User: What surface does this minibinder cover on its target, a 4Fe-4S Mo/W bis-MGD-type domain-containing protein from Bacillota?

Target: MSVETKQLNCINCPLGCLLTVTLEDGKITKVTGNTCPRGEKYAHQELTDPQRMLTSTVRIEGGELPLLPVVSKTTLPKGKILDCAAALRSVEVKAPVHTGDVIVKDILGLGVDIVASRDMGKE

Starting binder: GIYFLDIIYEDKYSKAFAIVYDEDGKELAKIPVKKNKYQYIDVDGVIIYFKVTFKNNQVLLDALYKR

This is the structural model for those sequences.
């Protein structure tokens, strides 16, 4: 029988609460420090199957700016974030682009689309 | 060259970082993210302005790449 305590910062809200999580035999038994219910859910998800939004940039040809901010439409496994970011380095799109346009469909076969997170007009 | 900006949460430091990479994947700069504030990174005269916002349970990036 083992008991351990871990500390996490909740990233779901602007408060960034420091959560204290108690595990007994690898199972979460207590979560404290959260100011809203989302912190408790975050702790459970984070310790079992951590998920992250991918927030990155891709090259854009003919745009007002040379980079287009992109975001994953839904979360991705934390362990895949760096691989997904690396895959975006070879992507280039052409202006104009609108917020929500699919930039990469089904990134790395993970079932998640990468979409433009802002408009980018032609230069 | 062109530089790329990623927002990466690092468990070791319990915070998000803005990281600049070159085309070959080499890390050129890393600074802590200050949510909802404009920040900038200067990489050899190339200025990347960015703002990370927290909206609808998402971390969003608004980045401007100027030279």
């Amino acid at each position: 029988m083992s008991v351990e305590t871990k500390q996490l910062n909740c990233i779901n809200c602007p408060l960034g609460c420091l959560l204290t999580v108690t595990l007994e035999d690898g199972k979460i038994t207590k979560v404290t420090g959260n100011t809203c219910p989302r912190g408790e859910k975050y702790a459970h998800q984070e310790l079992t199957d951590p998920q992250r939004m991918l927030t990155s940039t891709v090259r854009i040809e003919g745009g007002e700016l040379p980079l287009l901010p992109v975001v994953s439409k839904t979360t991705l496994p934390k362990g895949k974030i760096l691989d997904c970011a690396a895959a975006l380095r070879s992507v280039e799109v052409k202006a104009p682009v609108h917020t929500g346009d699919v930039i990469v469909k089904d990134i790395l076969g993970l079932g998640v689309d990468i979409v433009a997170s802002r408009d980018m007009g032609k230069e | 060259g062109i530089y790329f900006l990623d927002i990466i949460y690092e468990d070791k430091y319990s915070k998000a970082f803005a990281i600049v990479y070159d085309e070959d994947g080499k890390e050129l700069a890393k600074i802590p993210v200050k949510k909802n504030k404009y920040q900038y990174i200067d990489v050899d005269g190339v200025i990347i302005y960015f703002k990370v916002t927290f909206k609808n349970n998402q971390v969003l990036l608004d980045a401007l790449y100027k030279r």

Advisor: It covers the target's Thr55 to Arg59 strand and its surroundings, including nonpolar Ile11, Pro14 and Leu67 and positively charged Arg52, Lys78 and Arg89. All structures and outcomes here are computed predictions, unverified by measurement.

User: Tag the L60H variant's prediction: better, worse or tie.

Advisor: Tie. Binder Leu60 only grazes target Thr55 and Val71, and histidine makes no lasting contact, so little seems at stake. The starting design remains the running best.

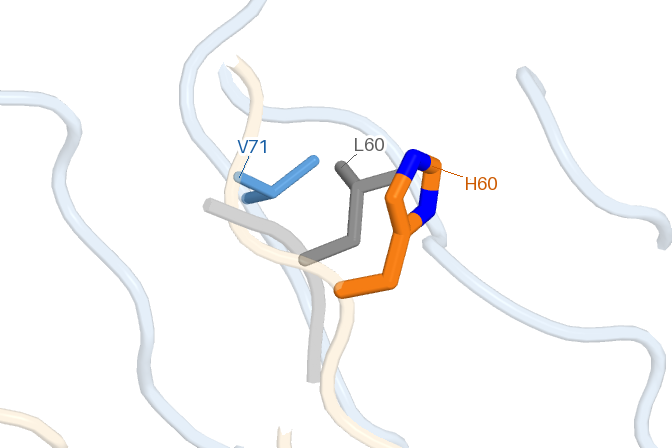
L60H beside target Val71, with the old side chain gray, the new one orange and the target's residues blue. Only one of the repeated predictions is pictured each time, with dashes for its possible hydrogen bonds; the description keeps to bonds found in a majority of the models.

User: Is predicted binding preserved, improved or reduced following E23S?

Advisor: Preserved. Serine gives up binder Glu23's salt bridge to target Arg59, while binder Leu61 gains a backbone hydrogen bond to target Ser117. The bridge appears dispensable, but the edit is not kept.

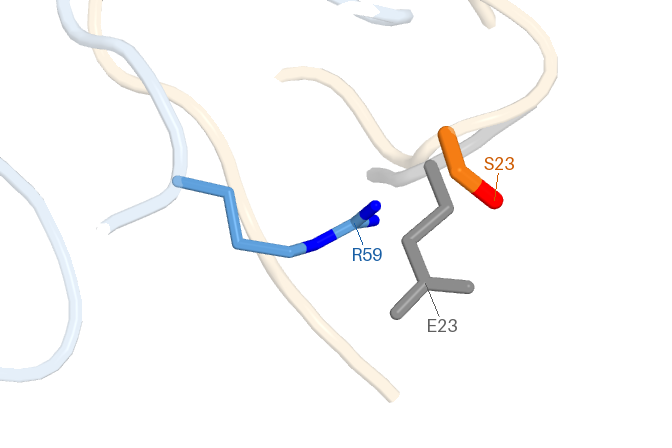
E23S beside target Arg59.

User: Where does D6Y+D11W+Y21H+L61T land relative to the running best?

Advisor: Below it in the predictions, so it is dropped. It has no reliable placement on the target. Beforehand, binder Asp6 bonds with target Ser56 and Arg89, and binder Asp11 pairs with target Arg52 and Lys78. Binder Tyr21 grazes target Arg89, and binder Leu61 rests on target Thr55. Removing both acids may be the cause, though no edit is isolated.

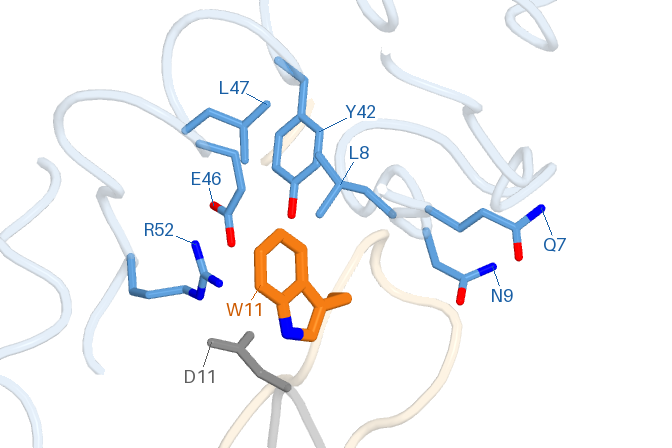
D11W laid onto the earlier pose, near target Glu46 and Arg52.

User: Better, worse or tie for A63Y?

Advisor: Better, as modelled, making it the running best. Binder Ala63 hardly reaches target Leu65 and Pro69, whereas tyrosine lies against target Leu67 and Pro69. Covering this nonpolar patch probably outweighs the loss of a backbone hydrogen bond between binder Leu5 and target Thr57.

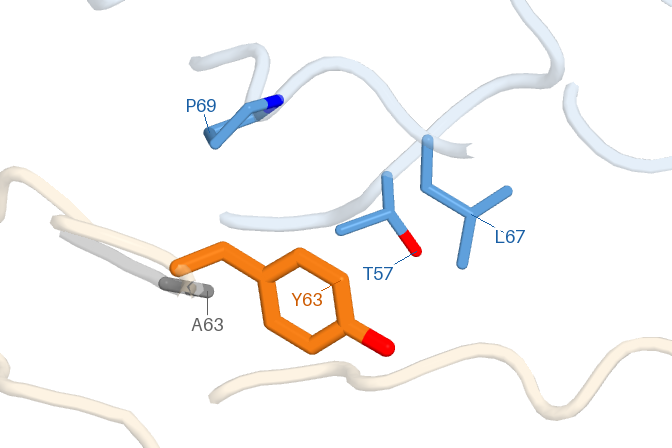
A63Y with target Thr57, Leu67 and Pro69.

User: What happens to predicted binding following D62L?

Advisor: It improves, and the edit is carried forward. Binder Asp62's salt bridge to target Arg118 gives way to leucine packing against target Pro69, whose ring plausibly suits a nonpolar partner. The binder shifts: its Leu64 reaches target Leu67, its Tyr63 leaves that patch, and its Glu23 parts from target Arg59.

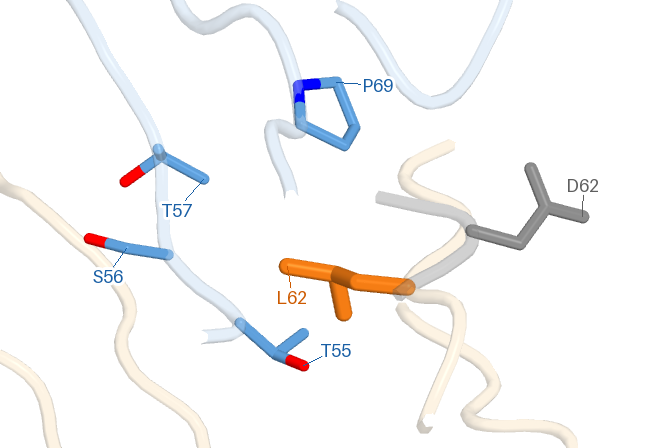
D62L near target Thr55, Thr57 and Pro69, with the old binder laid onto the new pose.

User: Where does F4S+Y38K+Y49W+L60H land?

Advisor: Above the running best, by prediction, so all four edits are kept. Binder Phe4 touches target Arg59, Leu67 and Arg89, of which serine retains only Arg89. Binder positions 38 and 49 make no stable contact before or after, and position 60 keeps its backbone hydrogen bond to target Thr55.

Nearby, binder Ile2 trades packing for a backbone hydrogen bond to target Arg59, and binder Tyr3 and Tyr21 settle against target Arg59 and Arg89, respectively. The smaller serine may allow this rearrangement, but no single edit can take the credit.

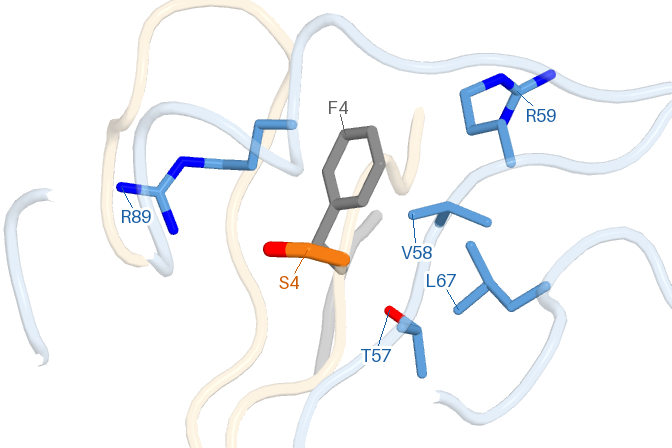
F4S with target Arg59, Leu67 and Arg89.

User: Which tag does I47P get?

Advisor: Worse, by a large predicted margin, and it is discarded. Binder Ile47 has no persistent target contact, yet the variant cannot be placed with confidence. Proline lacks a backbone amide hydrogen, so it may disrupt the binder's strand here.

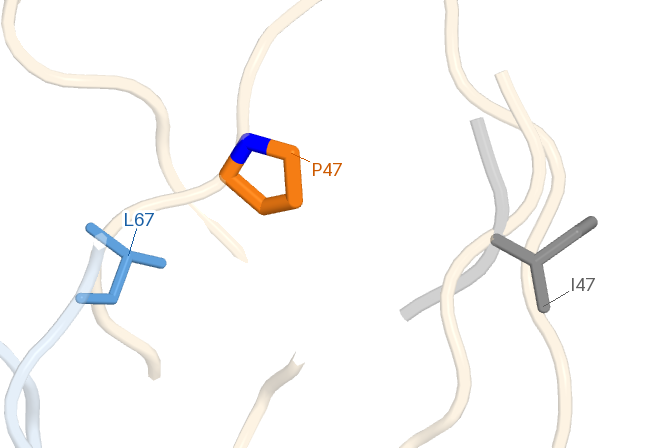
I47P laid onto the earlier pose, with target Leu67.

User: Is binding expected to be preserved, improved or reduced following Y3Q+Y21Q+N57M+Q58W?

Advisor: Reduced, so the running best stands. Binder Asn57 and Gln58 both pair with the backbone of target Ile11, and the asparagine also hydrogen-bonds to the backbone of target Cys13 and Pro14. Their replacements offer only packing, methionine against target Gly16 and tryptophan against target Ile11 and Arg52. Both new glutamines add hydrogen bonds to target Arg89, but binder Asp6 loses its salt bridge there. Either loss could contribute.

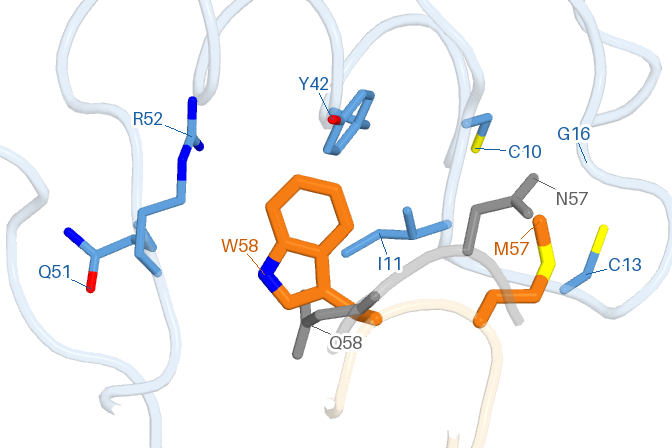
N57M and Q58W with target Ile11, Cys13, Gly16 and Arg52.

User: Where does K51P+Q58L+V59G+Y63H fall against the running best?

Advisor: Far below it, as computed, and it is set aside. Binder Leu58 still touches target Ile11, but its backbone pairing moves to target Met53. Glycine loses binder Val59's packing against target Thr55, and histidine loses binder Tyr63's against target Arg118. Binder position 51 stays off the interface, although proline and glycine could both destabilize strands. These effects cannot be separated.

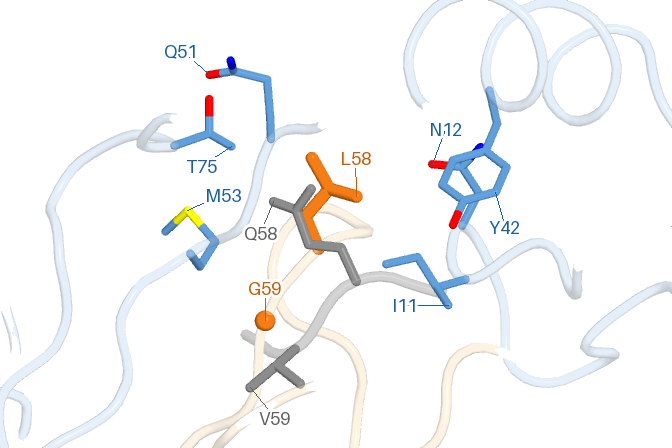
Q58L and V59G near target Ile11, Met53 and Thr75, with the old binder laid onto the new pose.

User: How would you tag K51M?

Advisor: A predicted tie, and it is not adopted. Neither lysine nor methionine engages the target from this strand position, which may explain the tolerance, although binder Asn56 and Asn57 lose some contacts.

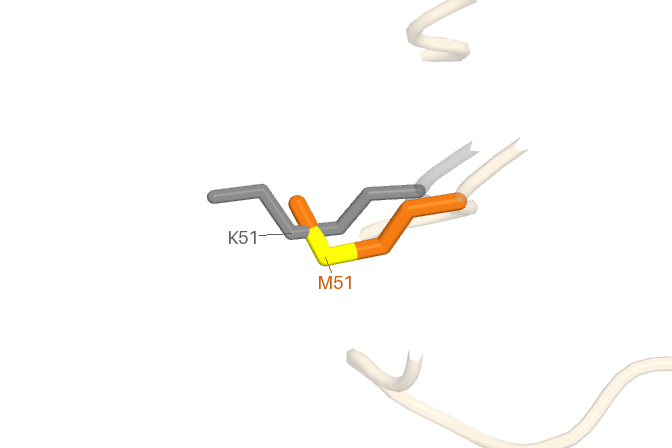
K51M, with no target residue close enough to draw.

User: How does predicted binding respond to S4F+K38E+Q58L+L62F?

Advisor: It is greatly reduced, so nothing carries forward. Binder Phe4 regains target Arg59 and Leu67, and binder position 38 still has no partner. In a shifted pose, binder position 58 loses target Ile11 and binder position 62 loses target Pro69, leaving both with glancing contacts. Those losses plausibly matter, though the blame cannot be assigned to one edit.

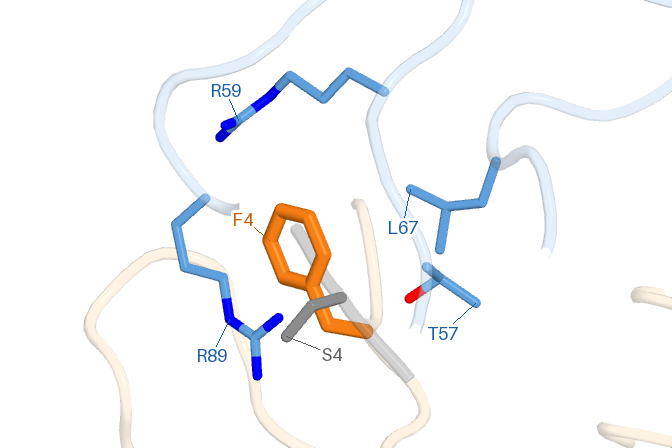
S4F with target Arg59, Leu67 and Arg89.

User: Where does Y65Q land?

Advisor: Below the running best in the model, so tyrosine stays. Binder Tyr65 only brushes target Leu65, and glutamine holds no contact. Binder Asn56 also loses its packing against target Asn12, Cys13 and Pro14, but the local contacts do not explain the result.

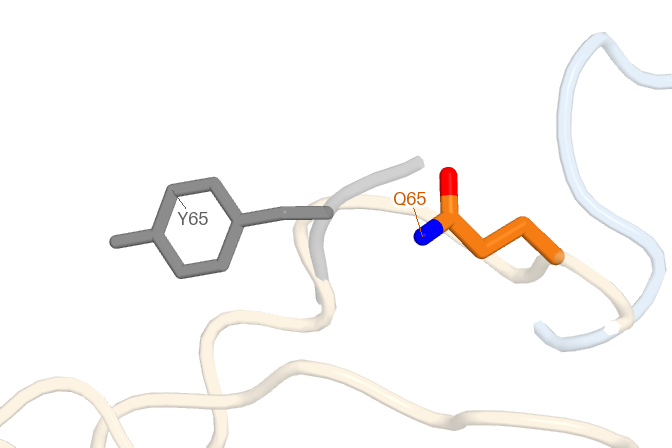
Y65Q with the old binder laid onto the new pose and no target residue close enough to draw.

User: Is L62F alone better, worse or a tie?

Advisor: Worse, by prediction, so leucine stays. Phenylalanine keeps target Pro69 and adds target Thr55 and Thr57, plus a backbone hydrogen bond to target Ser117. However, binder Asn56 loses its packing against the target's Asn12 to Pro14 loop. The larger ring may fit locally at a cost elsewhere.

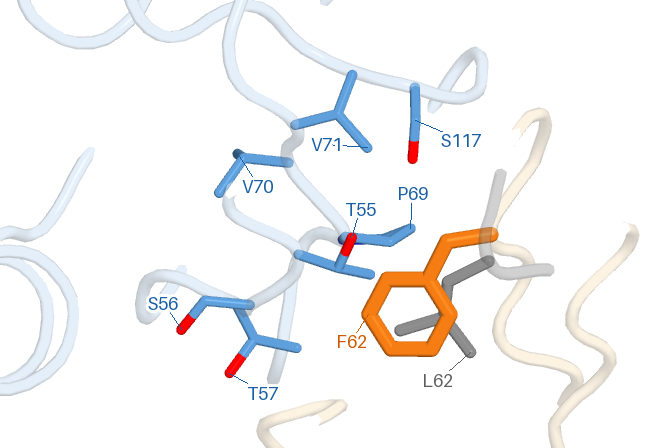
L62F with target Thr55, Thr57, Pro69 and Ser117.

User: Is modelled binding preserved, improved or reduced following Y9N?

Advisor: Sharply reduced, and the edit is rejected. Binder Tyr9 rests against target Ile11, while the asparagine variant finds no dependable pose. A short polar side chain probably cannot replace the ring on that nonpolar surface.

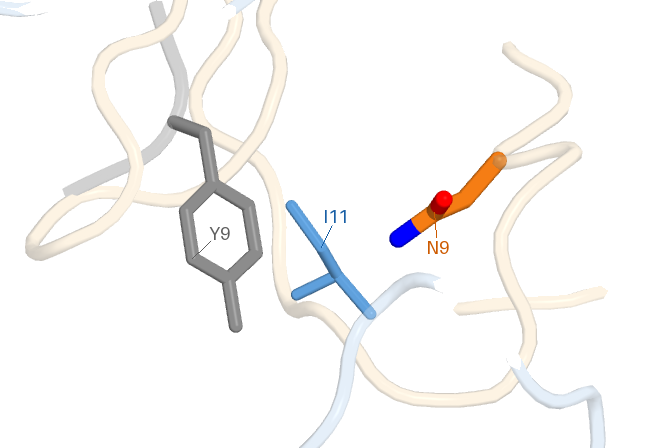
Y9N laid onto the earlier pose, beside target Ile11.

User: Where does L5H+I8V+D11E+V59H stand relative to the running best?

Advisor: Far below it in the predictions, and it is dropped. Its placement is too uncertain to read new contacts. In the running best, binder Leu5, Ile8 and Val59 meet target Thr57, Leu82 and Thr55, respectively, and binder Asp11 pairs with target Arg52 and Lys78. Polar histidines may suit those strands poorly, but any of the edits could contribute.

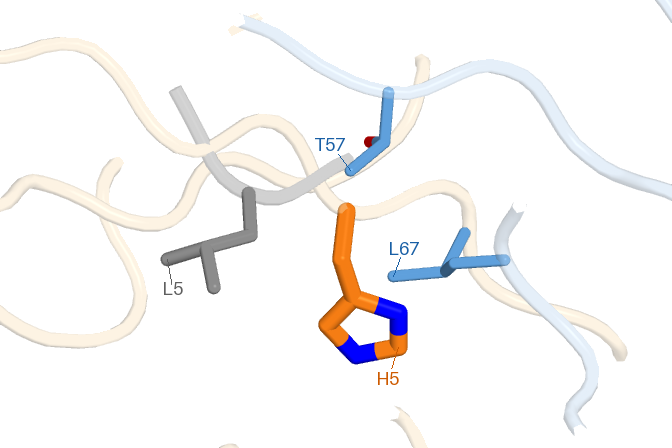
L5H laid onto the earlier pose, near target Thr57 and Leu67.

User: Tag the N56V variant: better, worse or tie.

Advisor: Far worse, as predicted, so asparagine stays. Binder Asn56 hydrogen-bonds to the backbone of target Asn12 and nestles against target Asn12, Cys13 and Pro14. With valine, no convincing pose emerges. Its branched side chain cannot make that bond and may also strain the binder's loop.

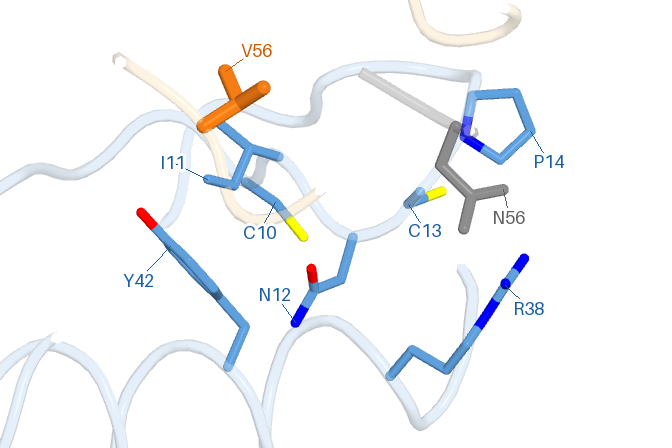
N56V laid onto the earlier pose, near target Asn12, Cys13 and Pro14.

User: Which design is best overall?

Advisor: The one carrying F4S+Y38K+Y49W+L60H+D62L+A63Y, which is predicted to be far better than the start and has a confidently modelled interface.

Final binder: GIYSLDIIYEDKYSKAFAIVYDEDGKELAKIPVKKNKKQYIDVDGVIIWFKVTFKNNQVHLLYLYKR

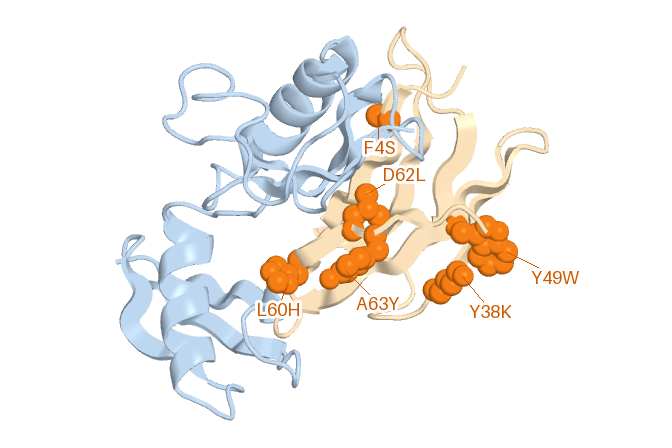
The final complex, with the target pale blue, the binder pale orange and side chains that differ from the start as orange spheres.

User: What does this target want from a binder?

Advisor: The predictions favor a strand, binder positions 5 to 7, hydrogen-bonded along target Thr55 to Thr57. They also favor acids facing basic residues: binder Asp6 at target Arg89, and binder Asp11 at target Arg52 and Lys78. The target's Ile11 to Pro14 loop appears to want hydrogen bonds from binder Asn56, Asn57 and Gln58, with binder Tyr9's ring covering target Ile11.

The target's Leu67 and Pro69 patch suits leucines at binder positions 62 and 64. Tyrosine is preferred over alanine at binder position 63, where it ends up against target Arg118.

The predictions argue against proline in the binder's strands, phenylalanine at its position 62, and replacing its Tyr9, Asn56 or Tyr65. Extra local contact seems of little value when it loosens the hold on the target's loop.